# Minibinder mutations against a Portibacter DUF4157 domain-containing protein

Target sequence, which may be one domain of the full protein: MEIARPIFLDSIHWDHIRVNGQNSIAKKFHIAFVSFHSIHFHRGISDPVFIHELVHVWQYEKFGSAYIIRALHAQRTKAGYHYGGELALYDKKRLLEFNFEQMAEIIKDGYLRSGSSSIYNNYIDQLQE

Starting minibinder, 63 residues: QSKEEKAIAAIAAAIANPDISNKELKKLLRRFYDRASDNDELKKLIKSLLDVLDELDADDDDQ

Predicted starting complex, target first:
Amino acid sequence: MEIARPIFLDSIHWDHIRVNGQNSIAKKFHIAFVSFHSIHFHRGISDPVFIHELVHVWQYEKFGSAYIIRALHAQRTKAGYHYGGELALYDKKRLLEFNFEQMAEIIKDGYLRSGSSSIYNNYIDQLQE
Amino acid sequence: QSKEEKAIAAIAAAIANPDISNKELKKLLRRFYDRASDNDELKKLIKSLLDVLDELDADDDDQ
Repeated sequence: MEIARPIFLDSIHWDHIRVNGQNSIAKKFHIAFVSFHSIHFHRGISDPVFIHELVHVWQYEKFGSAYIIRALHAQRTKAGYHYGGELALYDKKRLLEFNFEQMAEIIKDGYLRSGSSSIYNNYIDQLQE
Repeated sequence: QSKEEKAIAAIAAAIANPDISNKELKKLLRRFYDRASDNDELKKLIKSLLDVLDELDADDDDQ
């Protein structure tokens, strides 16, 4: 929770988030996933993966249950999670121009850069808009 | 956890599972649609998910 607050600030309702670290489906398929405000995994979740999943909570708060539809489409396209690096970030300029899995990867990669990249910081700032 | 919340979690997990085929995912979604009873919001969501999968299958057929 604390590692994510500088990124999301007040853009999500922190008190609504539920964490299920003992989800049997997550165990069976070795995945983490989000259902609305609930984050599901088994045993542990790395900080970067947790940031990625929190973007799906943000998407739910902005778009309602429709975020699931967008995530399905993103996961089933050939591009998938690959947003094209910094060149794509300069080209599109807006977080919402990326698919919903690419958005989560962009924010995660901004986190991994620890605030050292102005272009990633610009995308992180867009969570507040 | 409500019955609706359990269904949404199962659907979200299936979507996130890289090993599930679109065909298997459609079967699961149809089963949840039938179980949704009078939950029109859940049915609408499931219908939209099935429409996405149908659209993706049509794109594959254009090869």

The site on this Portibacter DUF4157 domain-containing protein is largely hydrophobic. Binder helix 1 lies along the target's I25, F33, S35 and F36 and reaches L72, and the following loop touches target F29. Binder helix 3 covers a helical stretch of the target comprising S65, I68, I69, L72, H73 and R76. Binder N22, in helix 2, hydrogen-bonds to target R76.

Every structure and outcome here comes from computational prediction, and no binding was measured. Each step mutates the best design so far and is compared with it.

## 1. Positions 13, 17 and 20

Three mutations, A to I at position 13, N to Y at 17 and I to Y at 20, together underperform by a wide margin in silico and are dropped. Originally, binder A13 in helix 1 packs against target I25 and F33, while in the loop N17 meets target F29 and I20 grazes target R76. The variant cannot be placed reliably. Three larger side chains may crowd the interface, but their effects cannot be separated.

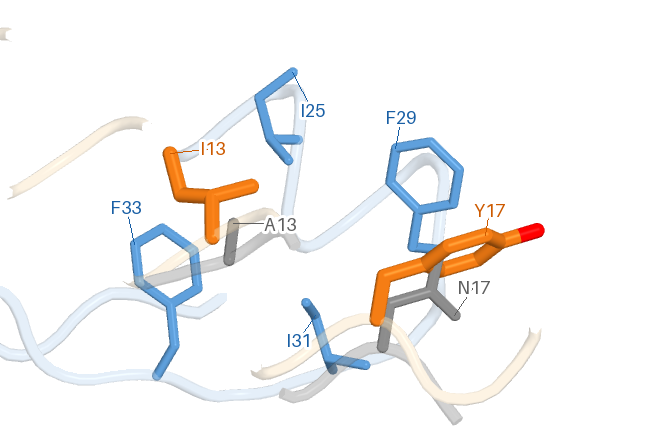
A to I at position 13 and N to Y at 17 near target I25, F29 and F33, with old side chains gray, new ones orange and target residues blue. Throughout, dashed lines are the polar contacts of just the one model drawn; only those that persist from model to model count as bonds in the text.

## 2. Position 9

With A to E at position 9, predicted binding is improved, and the mutation is carried forward. This helix 1 alanine hardly reaches target F33, S35 and H40. Glutamate hydrogen-bonds to target N23 and packs against F33 and H40, suggesting that a longer side chain with a polar tip suits this partly polar patch. Elsewhere, binder A13 and I20 gain contact with target F29 and the A14 backbone bonds to target R76, while L45 leaves target S65.

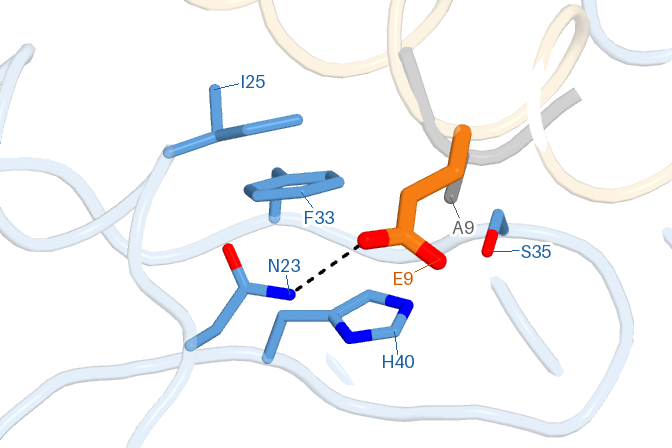
A to E at position 9, with target N23, F33 and H40.

## 3. Position 25

L to M at position 25 leaves predicted binding essentially unchanged and is not kept. In helix 2, both residues only brush target L72 and R76, so one hydrophobic side chain appears as good as the other. The hydrogen bond from binder N22 to target R76 disappears without evident cost.

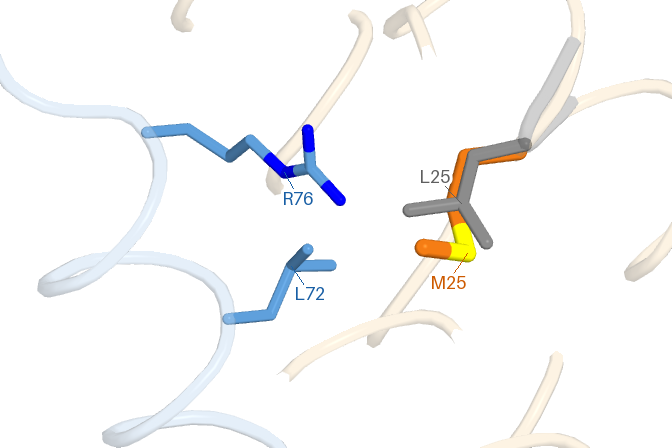
L to M at position 25, beside target L72 and R76.

## 4. Positions 8, 11 and 52

Combining I to K at position 8, I to Y at 11 and V to A at 52 sharply reduces predicted binding, and the set is discarded. In helix 1, binder I8 had packed on target F36, while I11 had no stable target contact. V52 in helix 3 had covered target L72 and H73. No dependable pose emerges, possibly because hydrophobic packing is weakened at two separate places.

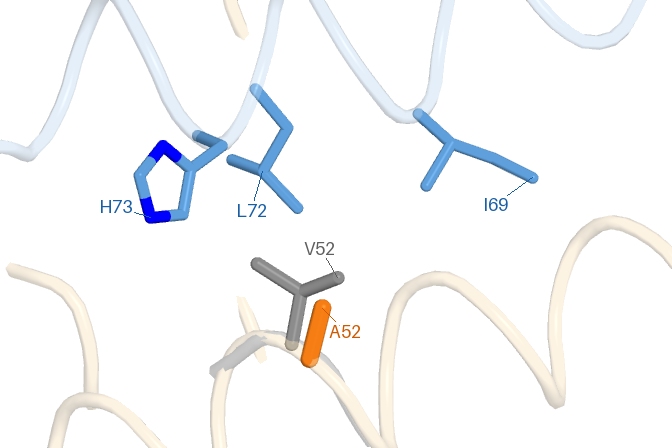
V to A at position 52, overlaid on the earlier design's pose, with target I69, L72 and H73.

## 5. Position 49

L to I at position 49 performs about equally in silico, so leucine stays. From helix 3, leucine spans target I68, I69 and L72, whereas isoleucine, branching closer to the backbone, retains only I68. Binder L45 regains target S65, and the backbones of A14 and I20 lose hydrogen bonds to target R76. The contacts do not explain why these losses cost so little.

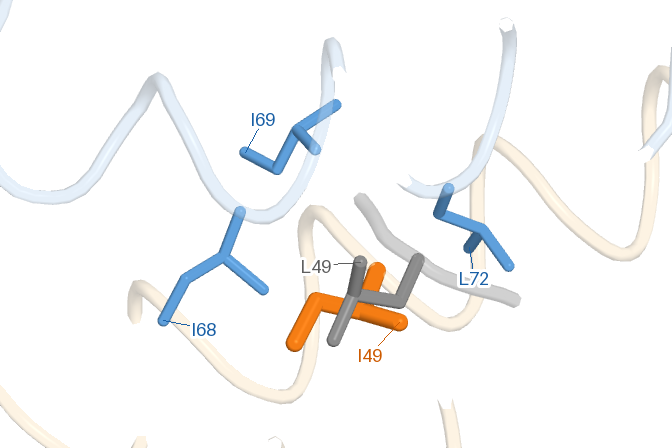
L to I at position 49, facing target I68, I69 and L72.

## 6. Position 20

After I to M at position 20, predicted binding is about the same, and isoleucine is retained. Either loop residue packs against target F29 and makes a backbone hydrogen bond to target R76. Methionine preserves the hydrophobic character and seems to add nothing.

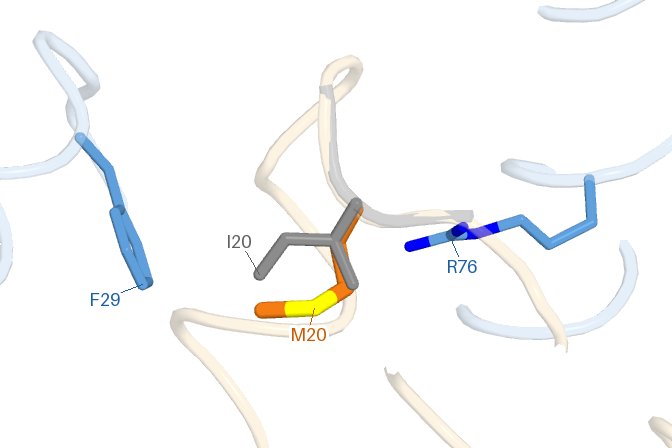
I to M at position 20, with target F29 and R76.

## 7. Position 22

N to Q at position 22 underperforms in silico and is set aside. The helix 2 asparagine hydrogen-bonds to target R76, but glutamine, one carbon longer, makes only glancing contact. Binder I20 also leaves target F29. The shorter amide may fit better, although step 3 suggests that the lost bond is not the whole explanation.

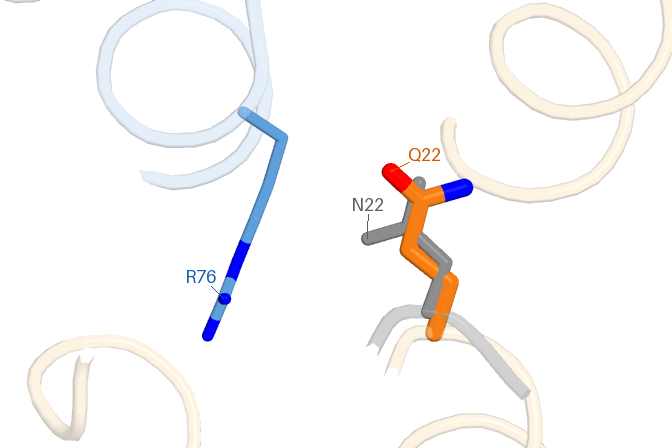
N to Q at position 22, next to target R76.

## 8. Position 10

A to H at position 10 makes little difference to predicted binding and is not adopted. Alanine in helix 1 scarcely touches target I25, while the histidine ring packs against it. The position evidently has room for a larger residue, but the added contact brings no clear benefit.

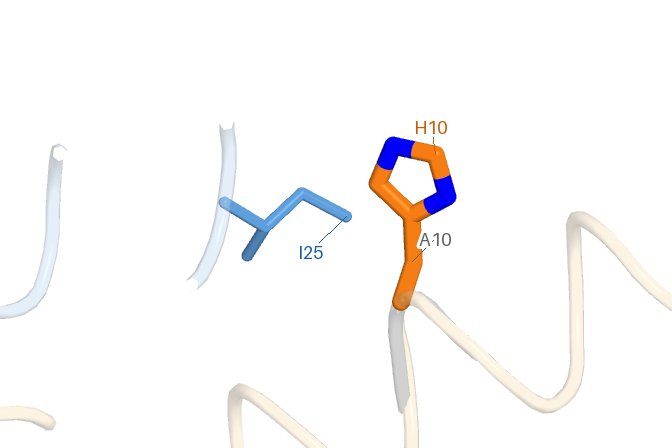
A to H at position 10, near target I25.

## 9. Positions 9, 25 and 48

When E to R at position 9, L to H at 25 and S to Q at 48 are combined, predicted binding is reduced, and none is kept. Binder R9 still packs on target F33 and H40 but lacks glutamate's hydrogen bond to target N23. Binder H25 gains a bond to target R76, and Q48 in helix 3 touches target I69 as serine did. Binder I15 picks up target A71, but A13 and I20 leave target F29, and I20 loses its backbone bond to R76. Losing the N23 bond may contribute, though it is not tested alone.

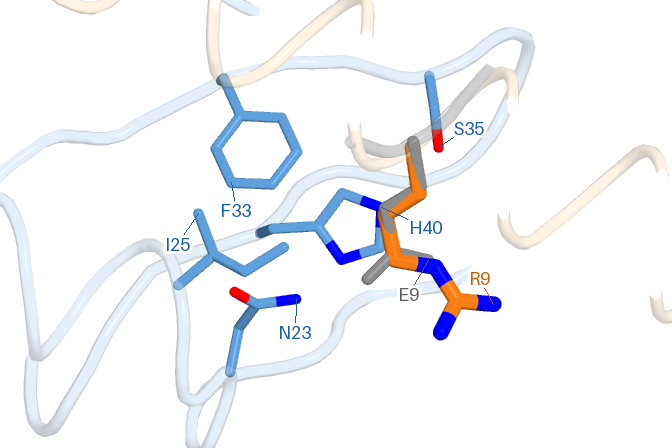
E to R at position 9, with target N23, F33 and H40.

## 10. Positions 8, 49 and 53

I to L at position 8, L to V at 49 and L to Y at 53 jointly underperform severely in silico and are abandoned. Beforehand, binder I8 meets target F36, L49 covers target I68, I69 and L72, and L53 in helix 3 also rests on L72. The variant's placement is uncertain. Shortening one leucine while enlarging the other may spoil the fit around target L72.

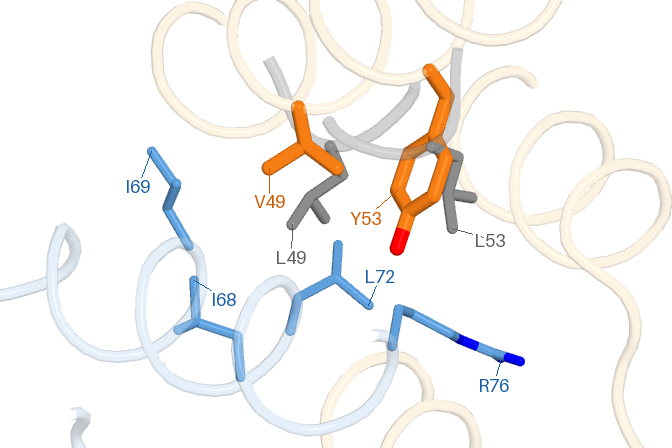
L to V at position 49 and L to Y at 53, with target I68, I69, L72 and R76.

## 11. Position 56

L to S at position 56 outperforms the best design so far in silico and is carried forward. Both helix 3 residues contact target R76, and a small polar side chain may be a better neighbor for that charged group. Binder E5 gains target F36 and L45 regains target S65. Meanwhile, binder A13 and I20 leave target F29 and A14 loses its backbone bond to R76, so the cause may not be purely local.

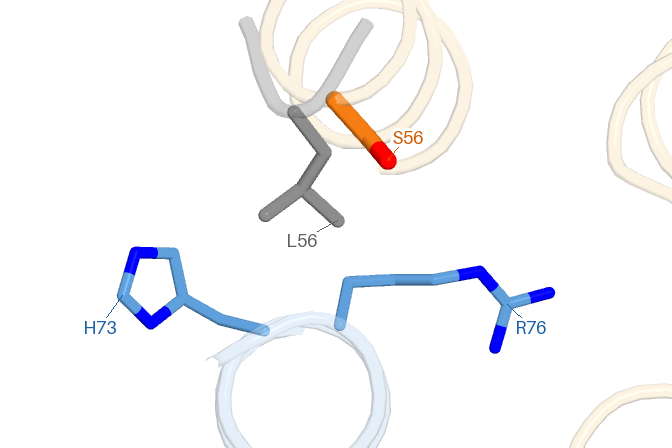
L to S at position 56, beside target H73 and R76.

## 12. Position 13

A to P at position 13 greatly reduces predicted binding, and alanine is retained. Proline still packs on target I25 and F33, while binder I15 gains target I68 and S56 loses target R76. Proline lacks the backbone NH used in helical hydrogen bonding, so strain in helix 1 is a likelier cause than lost packing at this position.

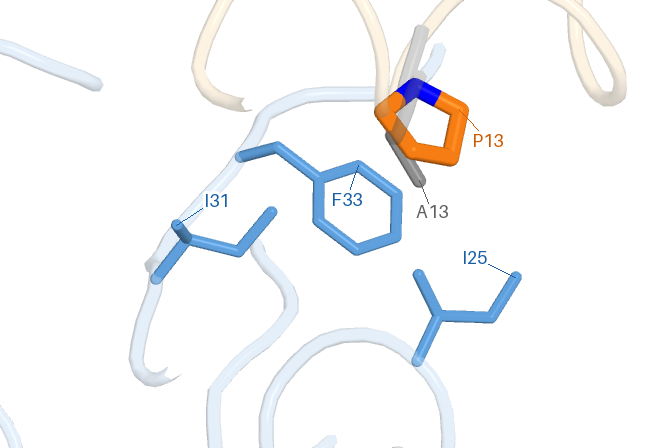
A to P at position 13, with target I25, I31 and F33.

## 13. Position 15

Predicted binding is improved by I to V at position 15, which joins the best design so far. Valine keeps isoleucine's packing on target L72 and its backbone hydrogen bond to target Q75, and it adds target I68. Binder A13 also regains target F29. The smaller hydrophobic side chain may let helix 1 settle more snugly.

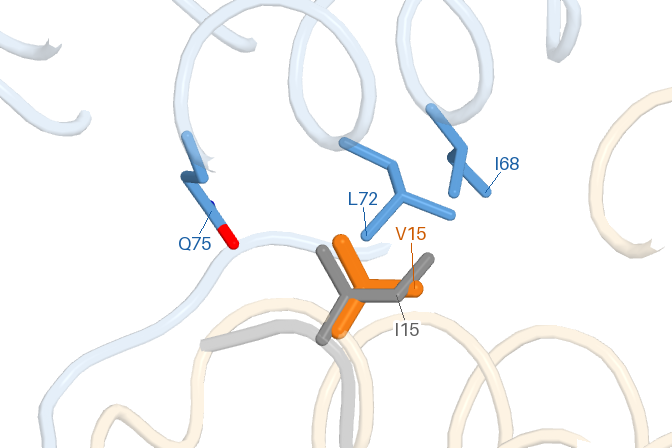
I to V at position 15, facing target I68, L72 and Q75.

## 14. Position 20

I to M at position 20, now on the updated design, leaves predicted binding roughly unchanged and is not kept. Here isoleucine only skims target R76, whereas methionine packs on target F29 and restores the backbone bond to R76. These loop contacts appear to matter little.

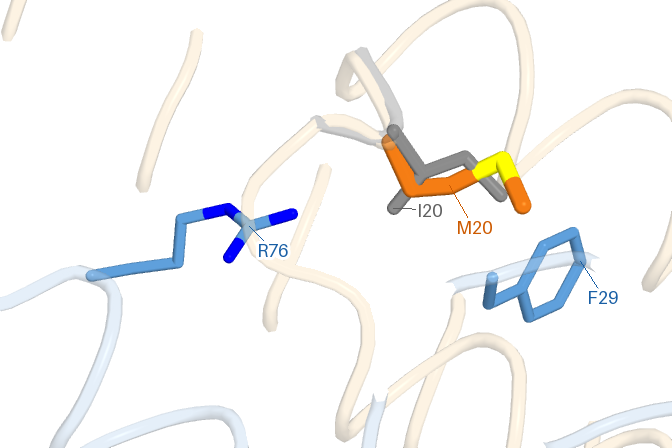
I to M at position 20, near target F29 and R76.

## 15. Position 14

With A to I at position 14, the design underperforms in silico, so alanine remains. Isoleucine turns a faint helix 1 contact with target F29 into full packing, and binder I20 also gains F29. However, binder V15 loses its backbone bond to target Q75, L25 leaves target L72, and L45 leaves target S65. The added bulk may disturb the fit of neighboring residues.

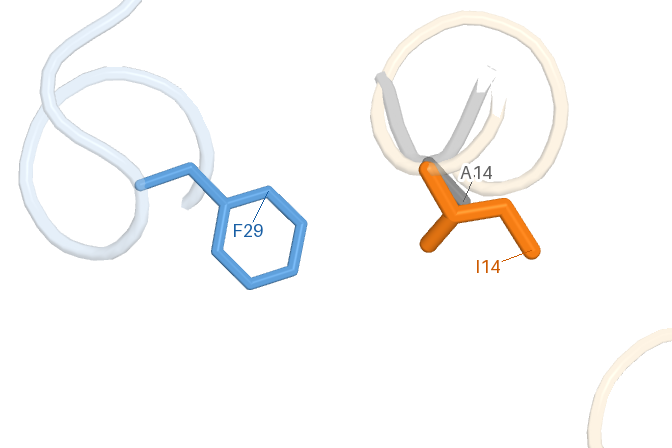
A to I at position 14, beside target F29.

## 16. Positions 8, 9 and 53

The combination of I to K at position 8, E to Y at 9 and L to W at 53 strongly reduces predicted binding and is dropped. It replaces the residues packing on target F36 and L72, along with the glutamate bonded to target N23. No reliable complex is predicted. A charge beside F36 or crowding by either new ring could be responsible.

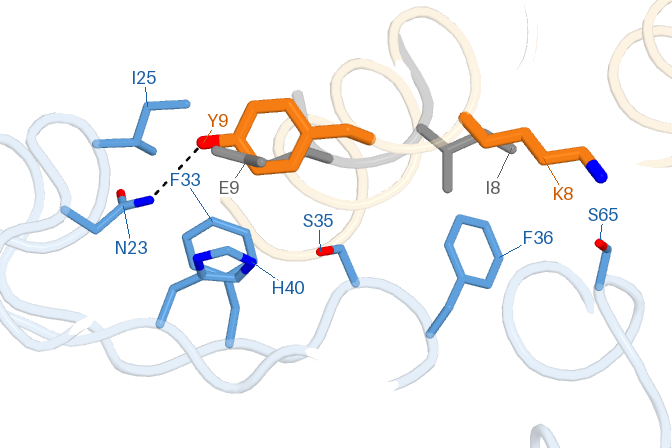
E to Y at position 9 and I to K at 8, with target N23, F33, F36 and H40.

## 17. Positions 16, 18 and 48

A to L at position 16, P to M at 18 and S to A at 48 together underperform heavily in silico and are not carried forward. In helix 1, A16 lightly touches target I31, A32, F33 and Q75, while L16 packs on F33. In the loop, M18 trades proline's faint contact with target I31 for packing on Q75. Binder A48 keeps target I69, and A13 loses target F29. The contacts do not account for so large a decline, though crowding or a looser loop might.

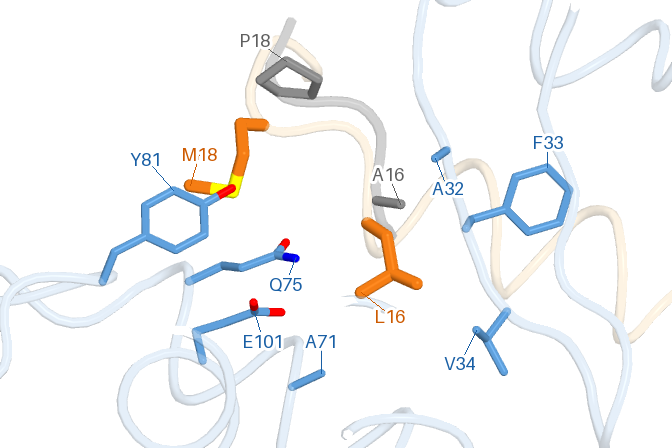
A to L at position 16 and P to M at 18, with target A32, F33 and Q75.

## 18. Positions 9, 12 and 14

Under E to Q at position 9, A to V at 12 and A to L at 14, predicted binding is greatly reduced, and the set is discarded. Binder Q9 keeps target N23 and F33 but loses H40. V12 adds target L72 to alanine's contact with F33, and L14, where alanine had brushed target F29, makes a backbone bond to target R76. The binder shifts, with E4 reaching target F36 and E5 bonding to target S35 and H40. Binder A13 leaves target F29 and F33, and V15 leaves target I68. Enlarging two alanines may displace helix 1, but no mutation is isolated.

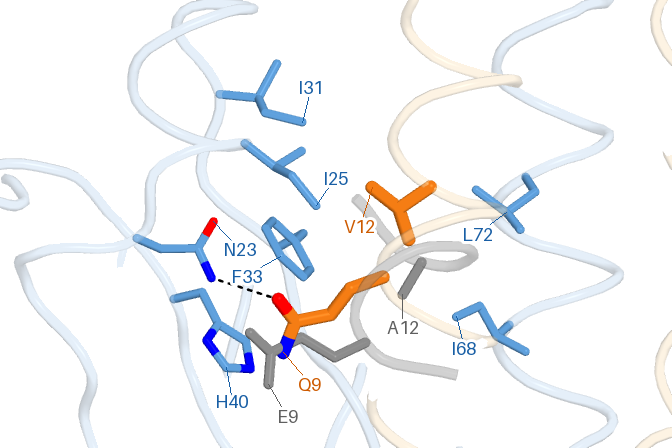
E to Q at position 9 and A to V at 12, with target N23, F33, H40 and L72.

## 19. Positions 6, 34 and 48

K to R at position 6, D to K at 34 and S to G at 48 together outperform the best design so far in silico, and all are kept. Position 6 in helix 1 and position 34 in helix 2 lack stable target contacts before and after. Glycine nearly gives up serine's contact with target I69, while binder L45 gains target I68. Closer seating of helix 3 or the altered charge could help, but their contributions are unresolved.

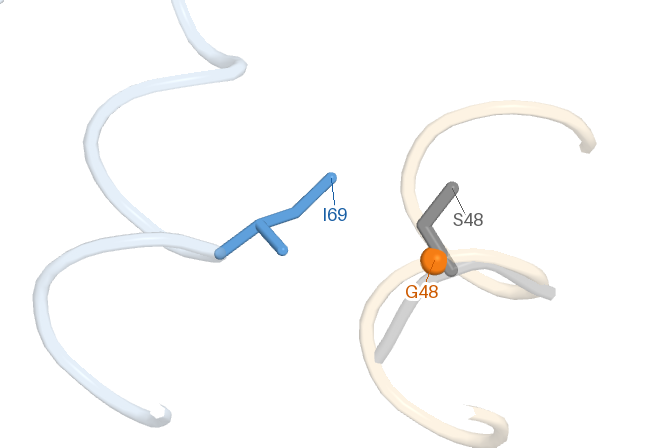
S to G at position 48, next to target I69.

## The final design

The best design overall carries R6, E9, V15, K34, G48 and S56. It far outperforms the starting design in silico, and its interface is predicted with confidence.

Final sequence: QSKEERAIEAIAAAVANPDISNKELKKLLRRFYKRASDNDELKKLIKGLLDVLDESDADDDDQ

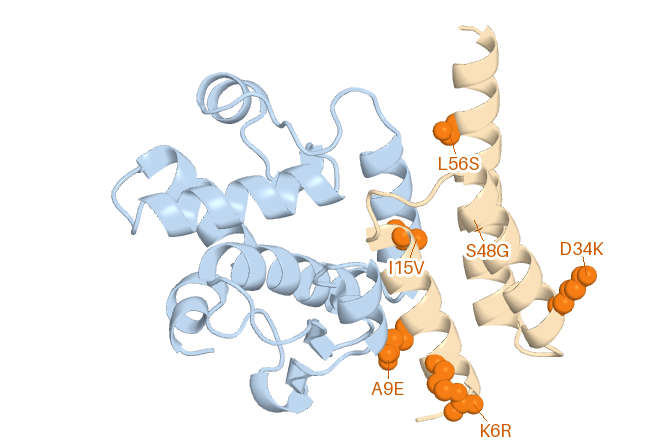
The final complex, with the target pale blue, the binder pale orange and side chains that differ from the start as orange spheres.

## What the predictions favor at this site

The predictions favor hydrophobic coverage of target I68, I69 and L72, supplied by binder V15, L25, L45, L49, V52 and L53. Position 15 prefers valine to isoleucine, while 49 tolerates isoleucine. Binder I8 covers target F36, and A12 and A13 sit against target F33. Among polar residues, the models favor glutamate at 9 for target N23 and H40, and asparagine at 22 and serine at 56 beside target R76. Glycine at 48 is supported only in combination.

The predictions argue against proline at 13, bulk at 14 and a longer amide at 22. Large aromatics at 53, lysine at 8 and larger residues at 12 or 16 also warrant caution, though each appears only alongside other mutations. Extra contacts at positions 10 and 20 bring no predicted gain, so a close fit with modest side chains seems preferable to added bulk.